# Shaping a minibinder for an Oceanobacillus methyltransferase

The design is a 71-residue minibinder aimed at methylated-DNA--[protein]-cysteine S-methyltransferase from Oceanobacillus, or possibly one domain of it. Nothing here is measured experimentally: all structures and binding effects are computational predictions.

Target sequence: MNNVLYYSKITFDNGSIWVLGTDKDIYYIGGYNSGFNDLSLWAKKKYPAYELIGDDQILETAVEEMKSYFDGKLTDFSFEVDYSYGTPFQQKVWHALQEVPYGETVTYTDIANQIGRPDAVRAVAGAIGANQLLIAIPCHRVIGKNGKLVGYRGGIEMKESLLKLES

Starting binder: SWKENYKDYFLENYDEDYDEFLEFMIEHYGFTEEETEKMLKSYDDDSPYFADSDIEAYYEDWQEYKELQNQ

Computed backbone of the complex, before any changes:
Amino acid sequence: MNNVLYYSKITFDNGSIWVLGTDKDIYYIGGYNSGFNDLSLWAKKKYPAYELIGDDQILETAVEEMKSYFDGKLTDFSFEVDYSYGTPFQQKVWHALQEVPYGETVTYTDIANQIGRPDAVRAVAGAIGANQLLIAIPCHRVIGKNGKLVGYRGGIEMKESLLKLES
Amino acid sequence: SWKENYKDYFLENYDEDYDEFLEFMIEHYGFTEEETEKMLKSYDDDSPYFADSDIEAYYEDWQEYKELQNQ
Repeated sequence: MNNVLYYSKITFDNGSIWVLGTDKDIYYIGGYNSGFNDLSLWAKKKYPAYELIGDDQILETAVEEMKSYFDGKLTDFSFEVDYSYGTPFQQKVWHALQEVPYGETVTYTDIANQIGRPDAVRAVAGAIGANQLLIAIPCHRVIGKNGKLVGYRGGIEMKESLLKLES
Repeated sequence: SWKENYKDYFLENYDEDYDEFLEFMIEHYGFTEEETEKMLKSYDDDSPYFADSDIEAYYEDWQEYKELQNQ
């Protein structure tokens, strides 16, 4: 009972994404190109003692809010995330990402400055790329100095789609 | 290669097991050679390698991570 993570699939016009969490916190939000197998492998690596059970009702708030976000009707999520599985540096970077508002973009250097590491921009980029809570930890809002889309765990096409949605 | 520069800096500055550090980076950051080169080329195209300060940030991360695992 105490060692269970719940999953659900969110389906929309252009694809689907998988989410994993509990009634308290969301742990994983996949990209358009991720299937259940990617979620399962991640969970077994990070939480090997946990059973994975499908349950749309337990994850209802996250699922409903994600659908509203994709419809362009929601800009801020009420569900909580848990990224305590991250390294200390990763958690600092992900915390800083949470402060980037909907419809805005920042550079990798901006995030490095925000966490007090202005000379470690590439290390910051590595932590940004390690984010497994897509959208909710808004790494898609981080762009290169010249406005270039540098990379995204869910793929550049997804990043472009999310930035367009939020513009 | 970026791996040789990374290793050389590490061995010059830290008295720690480099293979253990590299395993940490692979597990938590996904440091494959292909993904690393894409990242290095993409956001600041004037420098293909991590700066010393980037390596220091990851080293400090690894040390803090190990301390938390000992609780």

The binder's helix 4 lies along target residues T87 to F89 and R117 to A123. Helix 2 meets the target around T87, Q90, G126 and A127, while helix 3 and the following loop reach target V150, V121 and R122.

Every substitution is in the binder. Each mutant is made from, and compared with, the best design so far, called the current lead.

## 1. Y29F and S42D

Binder Y29, in helix 2, hydrogen-bonds to target T87 and rests against Q90, G126 and A127. Binder S42, in helix 3, touches target V150. Would you regret ordering this mutant, going by predicted binding?

Result: No, predicted binding improves, and this mutant becomes the current lead. F29 gives up the hydrogen bond but keeps the other contacts, suggesting that the ring matters more than the hydroxyl. D42 still touches target V150 and adds a backbone hydrogen bond with K148. Binder F31 now meets target G126, while binder D54 loses its bond to the target's V121 backbone. Neither substitution can be credited alone.

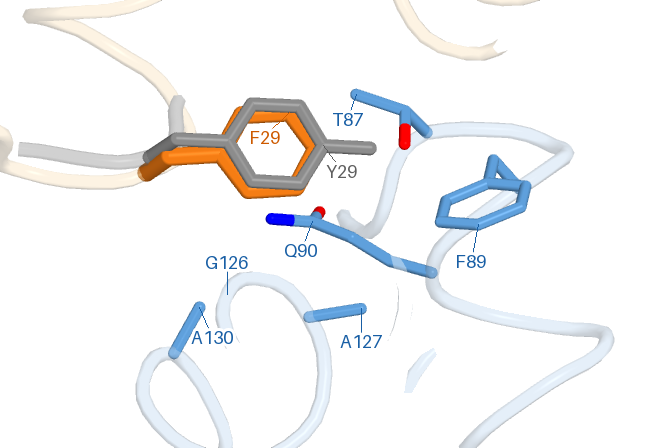
Y29F is shown with the old side chain in gray, the new one in orange, and target residues including T87, Q90, G126 and A127 in blue. These views use one predicted model apiece and draw its polar contacts as dashes; the description keeps to bonds found in a majority of the models.

## 2. M39V

Binder M39, in helix 3, only grazes target A125, G126 and V150. Where should M39V rank against the current lead in predicted binding?

Result: Below it. V39 just brushes target A125, although binder D54 regains its bond to target V121. The shorter, branched valine may fill this space less well and suit the helix less than methionine.

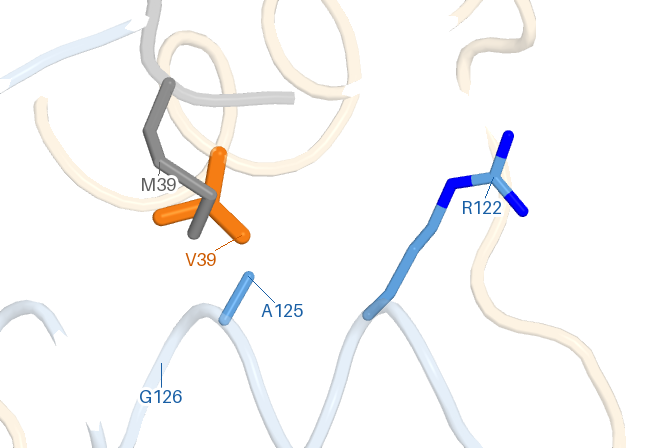
M39V is shown with target R122, A125 and G126.

## 3. S53H and Y58P

In helix 4, binder S53 touches target D119 and hydrogen-bonds to its backbone, and binder Y58 does likewise with target A123. If you tried both substitutions, what would you expect for binding?

Result: A steep predicted decline, with no reliable placement on the target. Proline probably disrupts the helix, and histidine may be too large for the serine's site, but their effects cannot be separated.

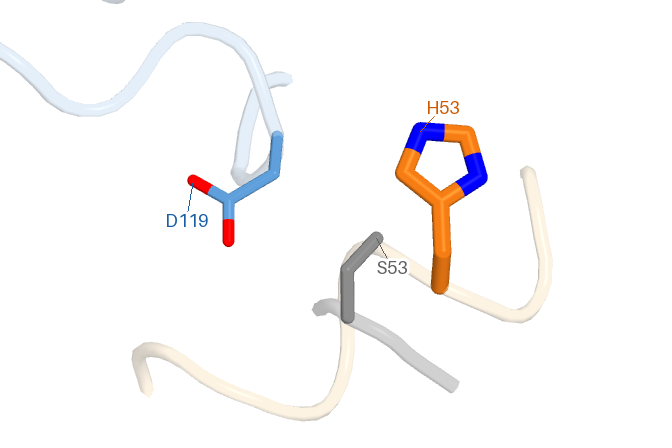
S53H is shown with target D119.

## 4. F29S

Binder F29 lies against target Q90, G126 and A127. Is F29S predicted to bind more tightly or more loosely than the current lead?

Result: Far more loosely, by prediction. S29 makes only a glancing contact with target A130. Binder D42 leaves target V150, and binder Y58 loses its bond to target A123. A new salt bridge from binder E27 to target K45 and contact between binder M39 and target A125 do not compensate. This patch seems to need the broad cover that tyrosine or phenylalanine supplies.

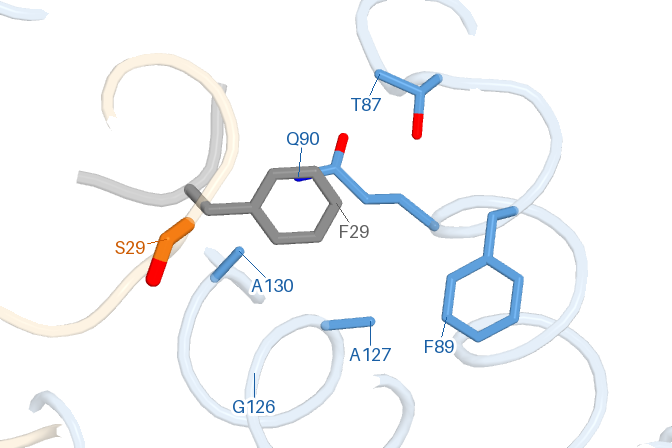
F29S is shown with target residues including Q90, G126, A127 and A130.

## 5. E60Y

Binder E60, in helix 4, forms a salt bridge with target R117. Is E60Y predicted to improve on the current lead?

Result: No, it is a large predicted step backward, and the binding pose becomes uncertain. Tyrosine has no negative charge to pair with the arginine, which is the likely cost.

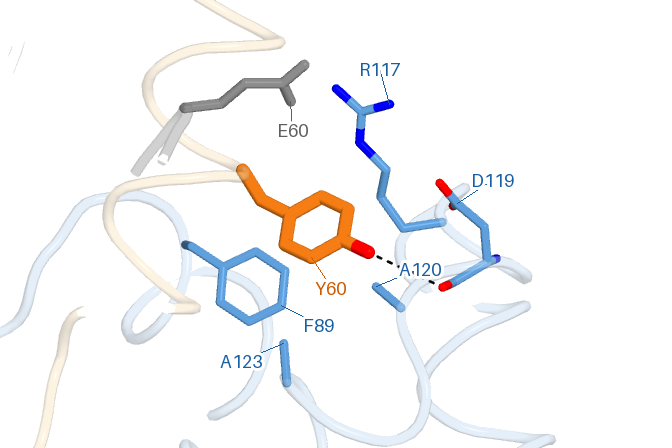
E60Y is shown with target residues including F89, R117 and A120.

## 6. Y6F

Binder Y6, in helix 1, makes no lasting contact with the target. Would the binding prediction make you regret ordering Y6F?

Result: No, predicted binding improves, and this mutant becomes the current lead, carrying Y29F and S42D with it. F6 also stays clear of the target. Binder D54 recovers its bond to the target's V121 backbone, and binder F31 leaves target G126. The contacts do not explain the gain well, since that bond also returns in M39V. An effect on the binder's own fold is possible.

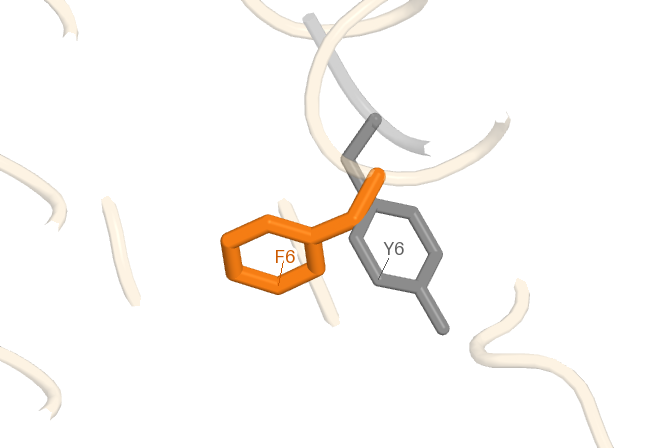
Y6F is shown with no target residue near enough to be drawn.

## 7. E60V

This mutant puts a small hydrophobic side chain in place of binder E60, the salt-bridge partner of target R117. How should it rank against the current lead in predicted binding?

Result: Far below, without a dependable pose. Valine and tyrosine differ greatly in size and both fare badly, which points to the missing carboxylate as the shared cause.

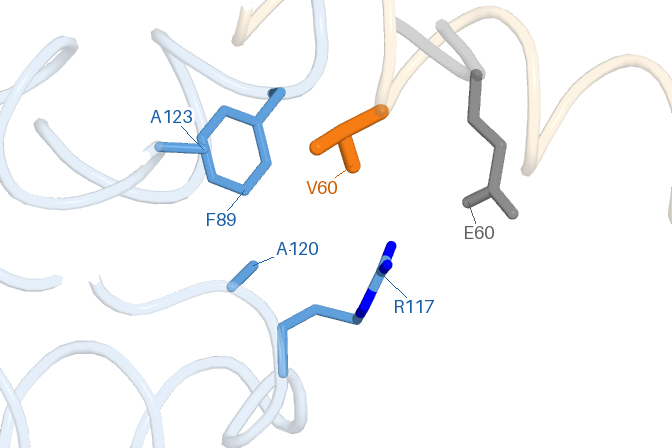
E60V is shown with target F89, R117, A120 and A123.

## 8. A57I

Binder A57, in helix 4, sits against target F89. What would you expect A57I to do to binding?

Result: A large predicted decline. I57 touches more of the target, reaching R117, A120 and A123 as well as F89. However, binder D54 loses its bonds to the backbone of target V121 and R122, and the salt bridge to R122 passes from binder D44 to D45. The added bulk probably nudges the helix out of its close fit.

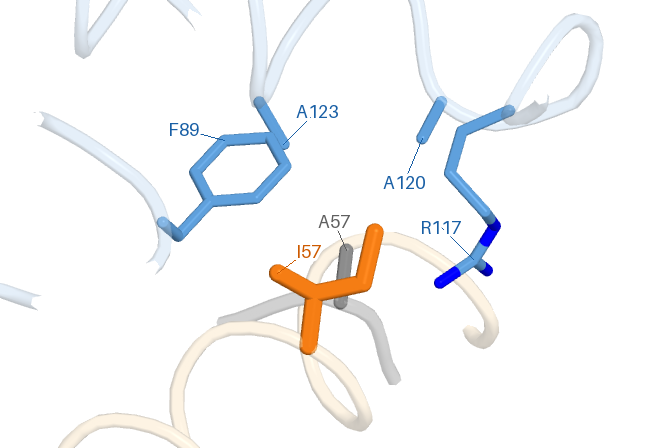
A57I is shown with target F89, R117, A120 and A123.

## 9. D61Y

Binder D61, in helix 4, nestles against target T87 and F89, hydrogen-bonding to T87 and to the F89 backbone. Is D61Y predicted to be a tighter or a looser binder than the current lead?

Result: Much looser in the prediction, which finds no trustworthy pose. A compact carboxylate suits the exposed backbone at the start of a target helix, and a bulky ring probably cannot reproduce those bonds.

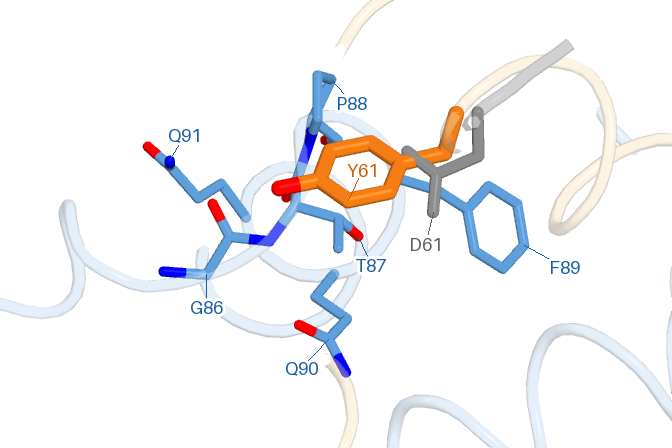
D61Y, laid onto the earlier design's pose, is shown with target residues including T87, P88 and F89.

## 10. E64P

Binder E64, further along helix 4, leans on target P88. Is E64P predicted to be an improvement on the current lead?

Result: No, predicted binding is far worse, and the mutant has no settled position. Proline lacks the backbone NH that a helix relies on, so this may say more about helix shape than about glutamate.

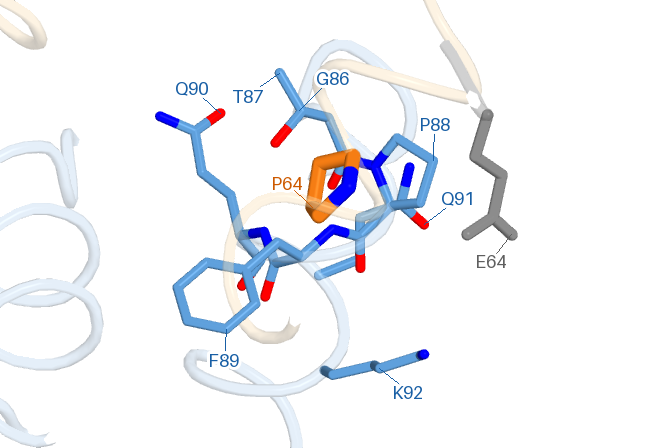
E64P, laid onto the earlier design's pose, is shown with target residues including T87, P88 and F89.

## 11. D44A and Y58T

Binder D44, in the loop after helix 3, forms a salt bridge with target R122. Binder Y58 touches target A123 and bonds to its backbone. Judging by predicted binding, would you regret ordering this pair?

Result: Probably, as predicted binding falls sharply and no clear pose emerges. Alanine cannot form the salt bridge, and threonine is likely too short to stand in for tyrosine. Either or both could be responsible.

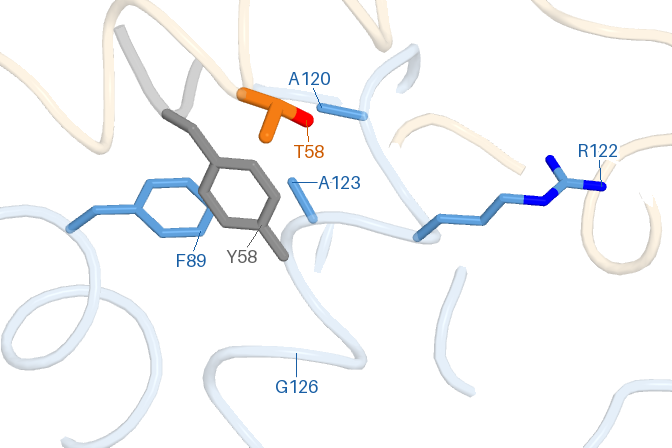
Y58T, laid onto the earlier design's pose, is shown with target residues including R122, A123 and G126.

## 12. S53V and D54V

Binder S53 bonds to the target's D119 backbone. Binder D54 fits against target A120, R122 and A123 and bonds to the backbone from V121 to A123. Where should this mutant rank against the current lead in predicted binding?

Result: Far below, with its placement unresolved. Valine side chains cannot hydrogen-bond, so this stretch of target backbone presumably loses its partners. The share due to each substitution is unknown.

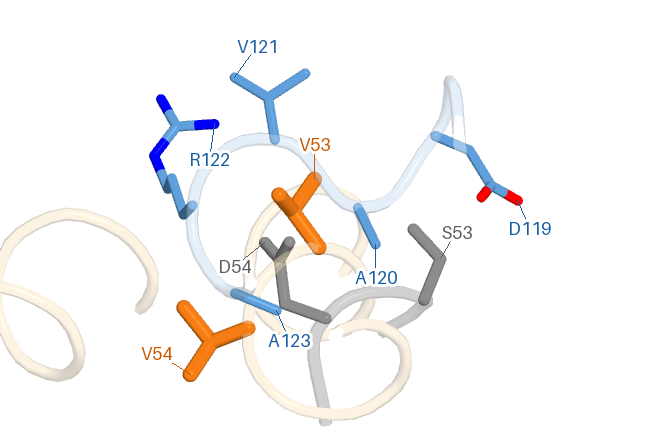
S53V and D54V, laid onto the earlier design's pose, are shown with target D119 to A123.

## 13. S53K and A57E

Binder S53 meets target D119, and binder A57 meets target F89. If you put long, charged side chains at both sites, what would you expect for binding?

Result: A severe predicted decline, with no convincing pose. Although target D119 and R117 offer opposite charges nearby, there may be too little room. Crowding would fit A57I too, but neither substitution is isolated here.

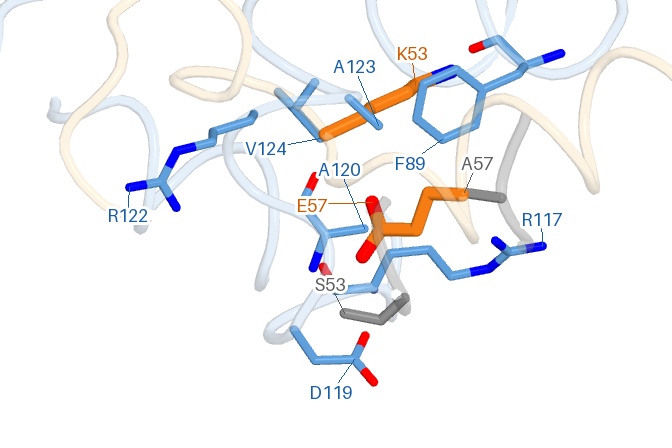
S53K and A57E, laid onto the earlier design's pose, are shown with target residues including F89, R117 and D119.

## 14. Y58F

Binder Y58 rests on target A123 and hydrogen-bonds to its backbone. With only the hydroxyl removed, is predicted binding tighter or looser than the current lead's?

Result: Far looser by prediction, and the pose is no longer reliable. The ring remains, so the hydroxyl's bond appears crucial. Its loss may also contribute to the results for mutants containing Y58P and Y58T.

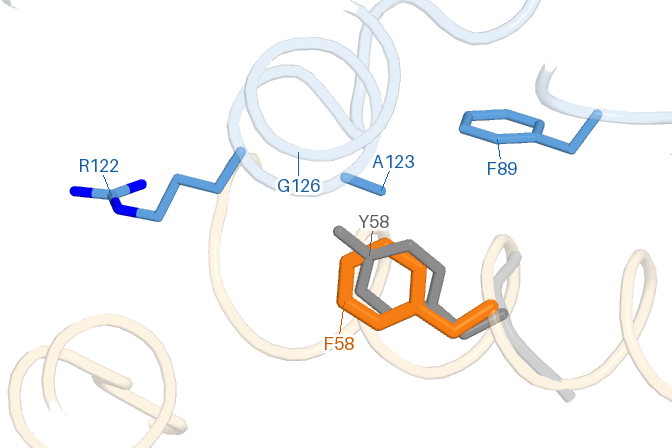
Y58F, laid onto the earlier design's pose, is shown with target F89, R122, A123 and G126.

## 15. D42S and Y43L

In helix 3, binder D42 touches target V150 and shares a backbone hydrogen bond with K148. Binder Y43 lies against target Y108, V121 and R122. Is this pair predicted to improve on the current lead?

Result: No, it is a major predicted setback, and the binder cannot be placed with certainty. The starting design docks with S42, which casts suspicion on losing the broad ring of Y43, though Y43L is not tested alone.

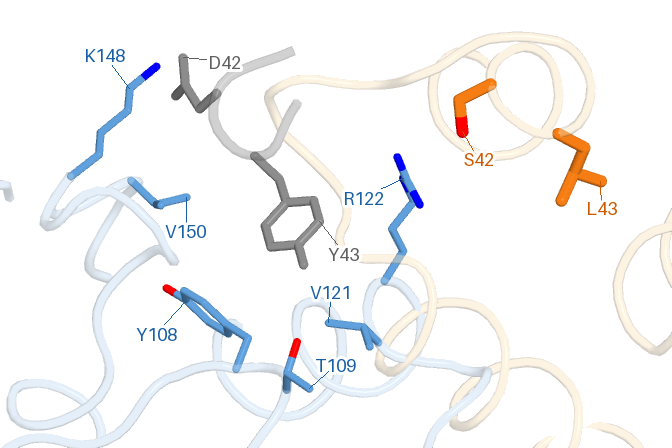
D42S and Y43L, laid onto the earlier design's pose, are shown with target residues including Y108, V121, R122, K148 and V150.

## 16. D42N

This substitution keeps the shape of binder D42, which contacts target K148 and V150, but removes its charge. Would the binding prediction make you regret ordering it?

Result: Not really. Predicted binding is about the same, and the current lead stays. N42 still touches target V150 and now bonds to its backbone, while the K148 bond is gone. A negative charge seems unnecessary here.

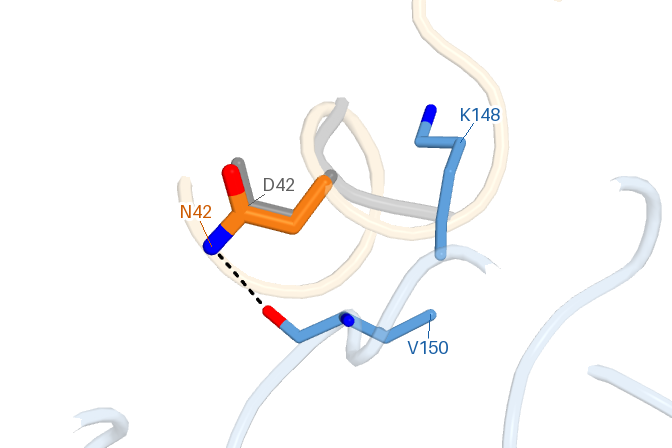
D42N is shown with target K148 and V150.

## What this target wants from a binder

The overall best design carries Y6F, Y29F and S42D. It is predicted to bind far better than the starting design, and its interface is modelled with confidence.

Final binder: SWKENFKDYFLENYDEDYDEFLEFMIEHFGFTEEETEKMLKDYDDDSPYFADSDIEAYYEDWQEYKELQNQ

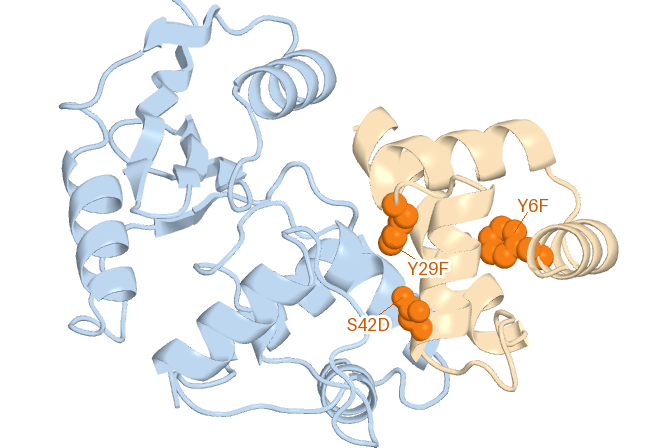
The whole final complex is shown with the target in pale blue, the binder in pale orange, and the side chains that differ from the start as orange spheres.

The predictions favor an intact helix 4 with precisely placed polar groups: binder E60 paired with target R117, D61 bonded to target T87 and the F89 backbone, and the Y58 hydroxyl reaching the target's A123 backbone. Binder position 57 does best kept small, as alanine against target F89. Binder S53 and D54 along the backbone of target D119 to A123, and Y43 and D44 at target R122, also look worth keeping, although they change only in paired substitutions.

Elsewhere in the binder, the predictions favor an aromatic ring at 29 to cover target Q90, G126 and A127, methionine over valine at 39, and phenylalanine over tyrosine at 6, away from the interface. Position 42 accepts aspartate or asparagine beside target V150.

They disfavor proline in helix 4, extra bulk at its closest approach, and hydrophobic replacements for its hydrogen-bonding or charged side chains, even when a larger residue would touch more of the target.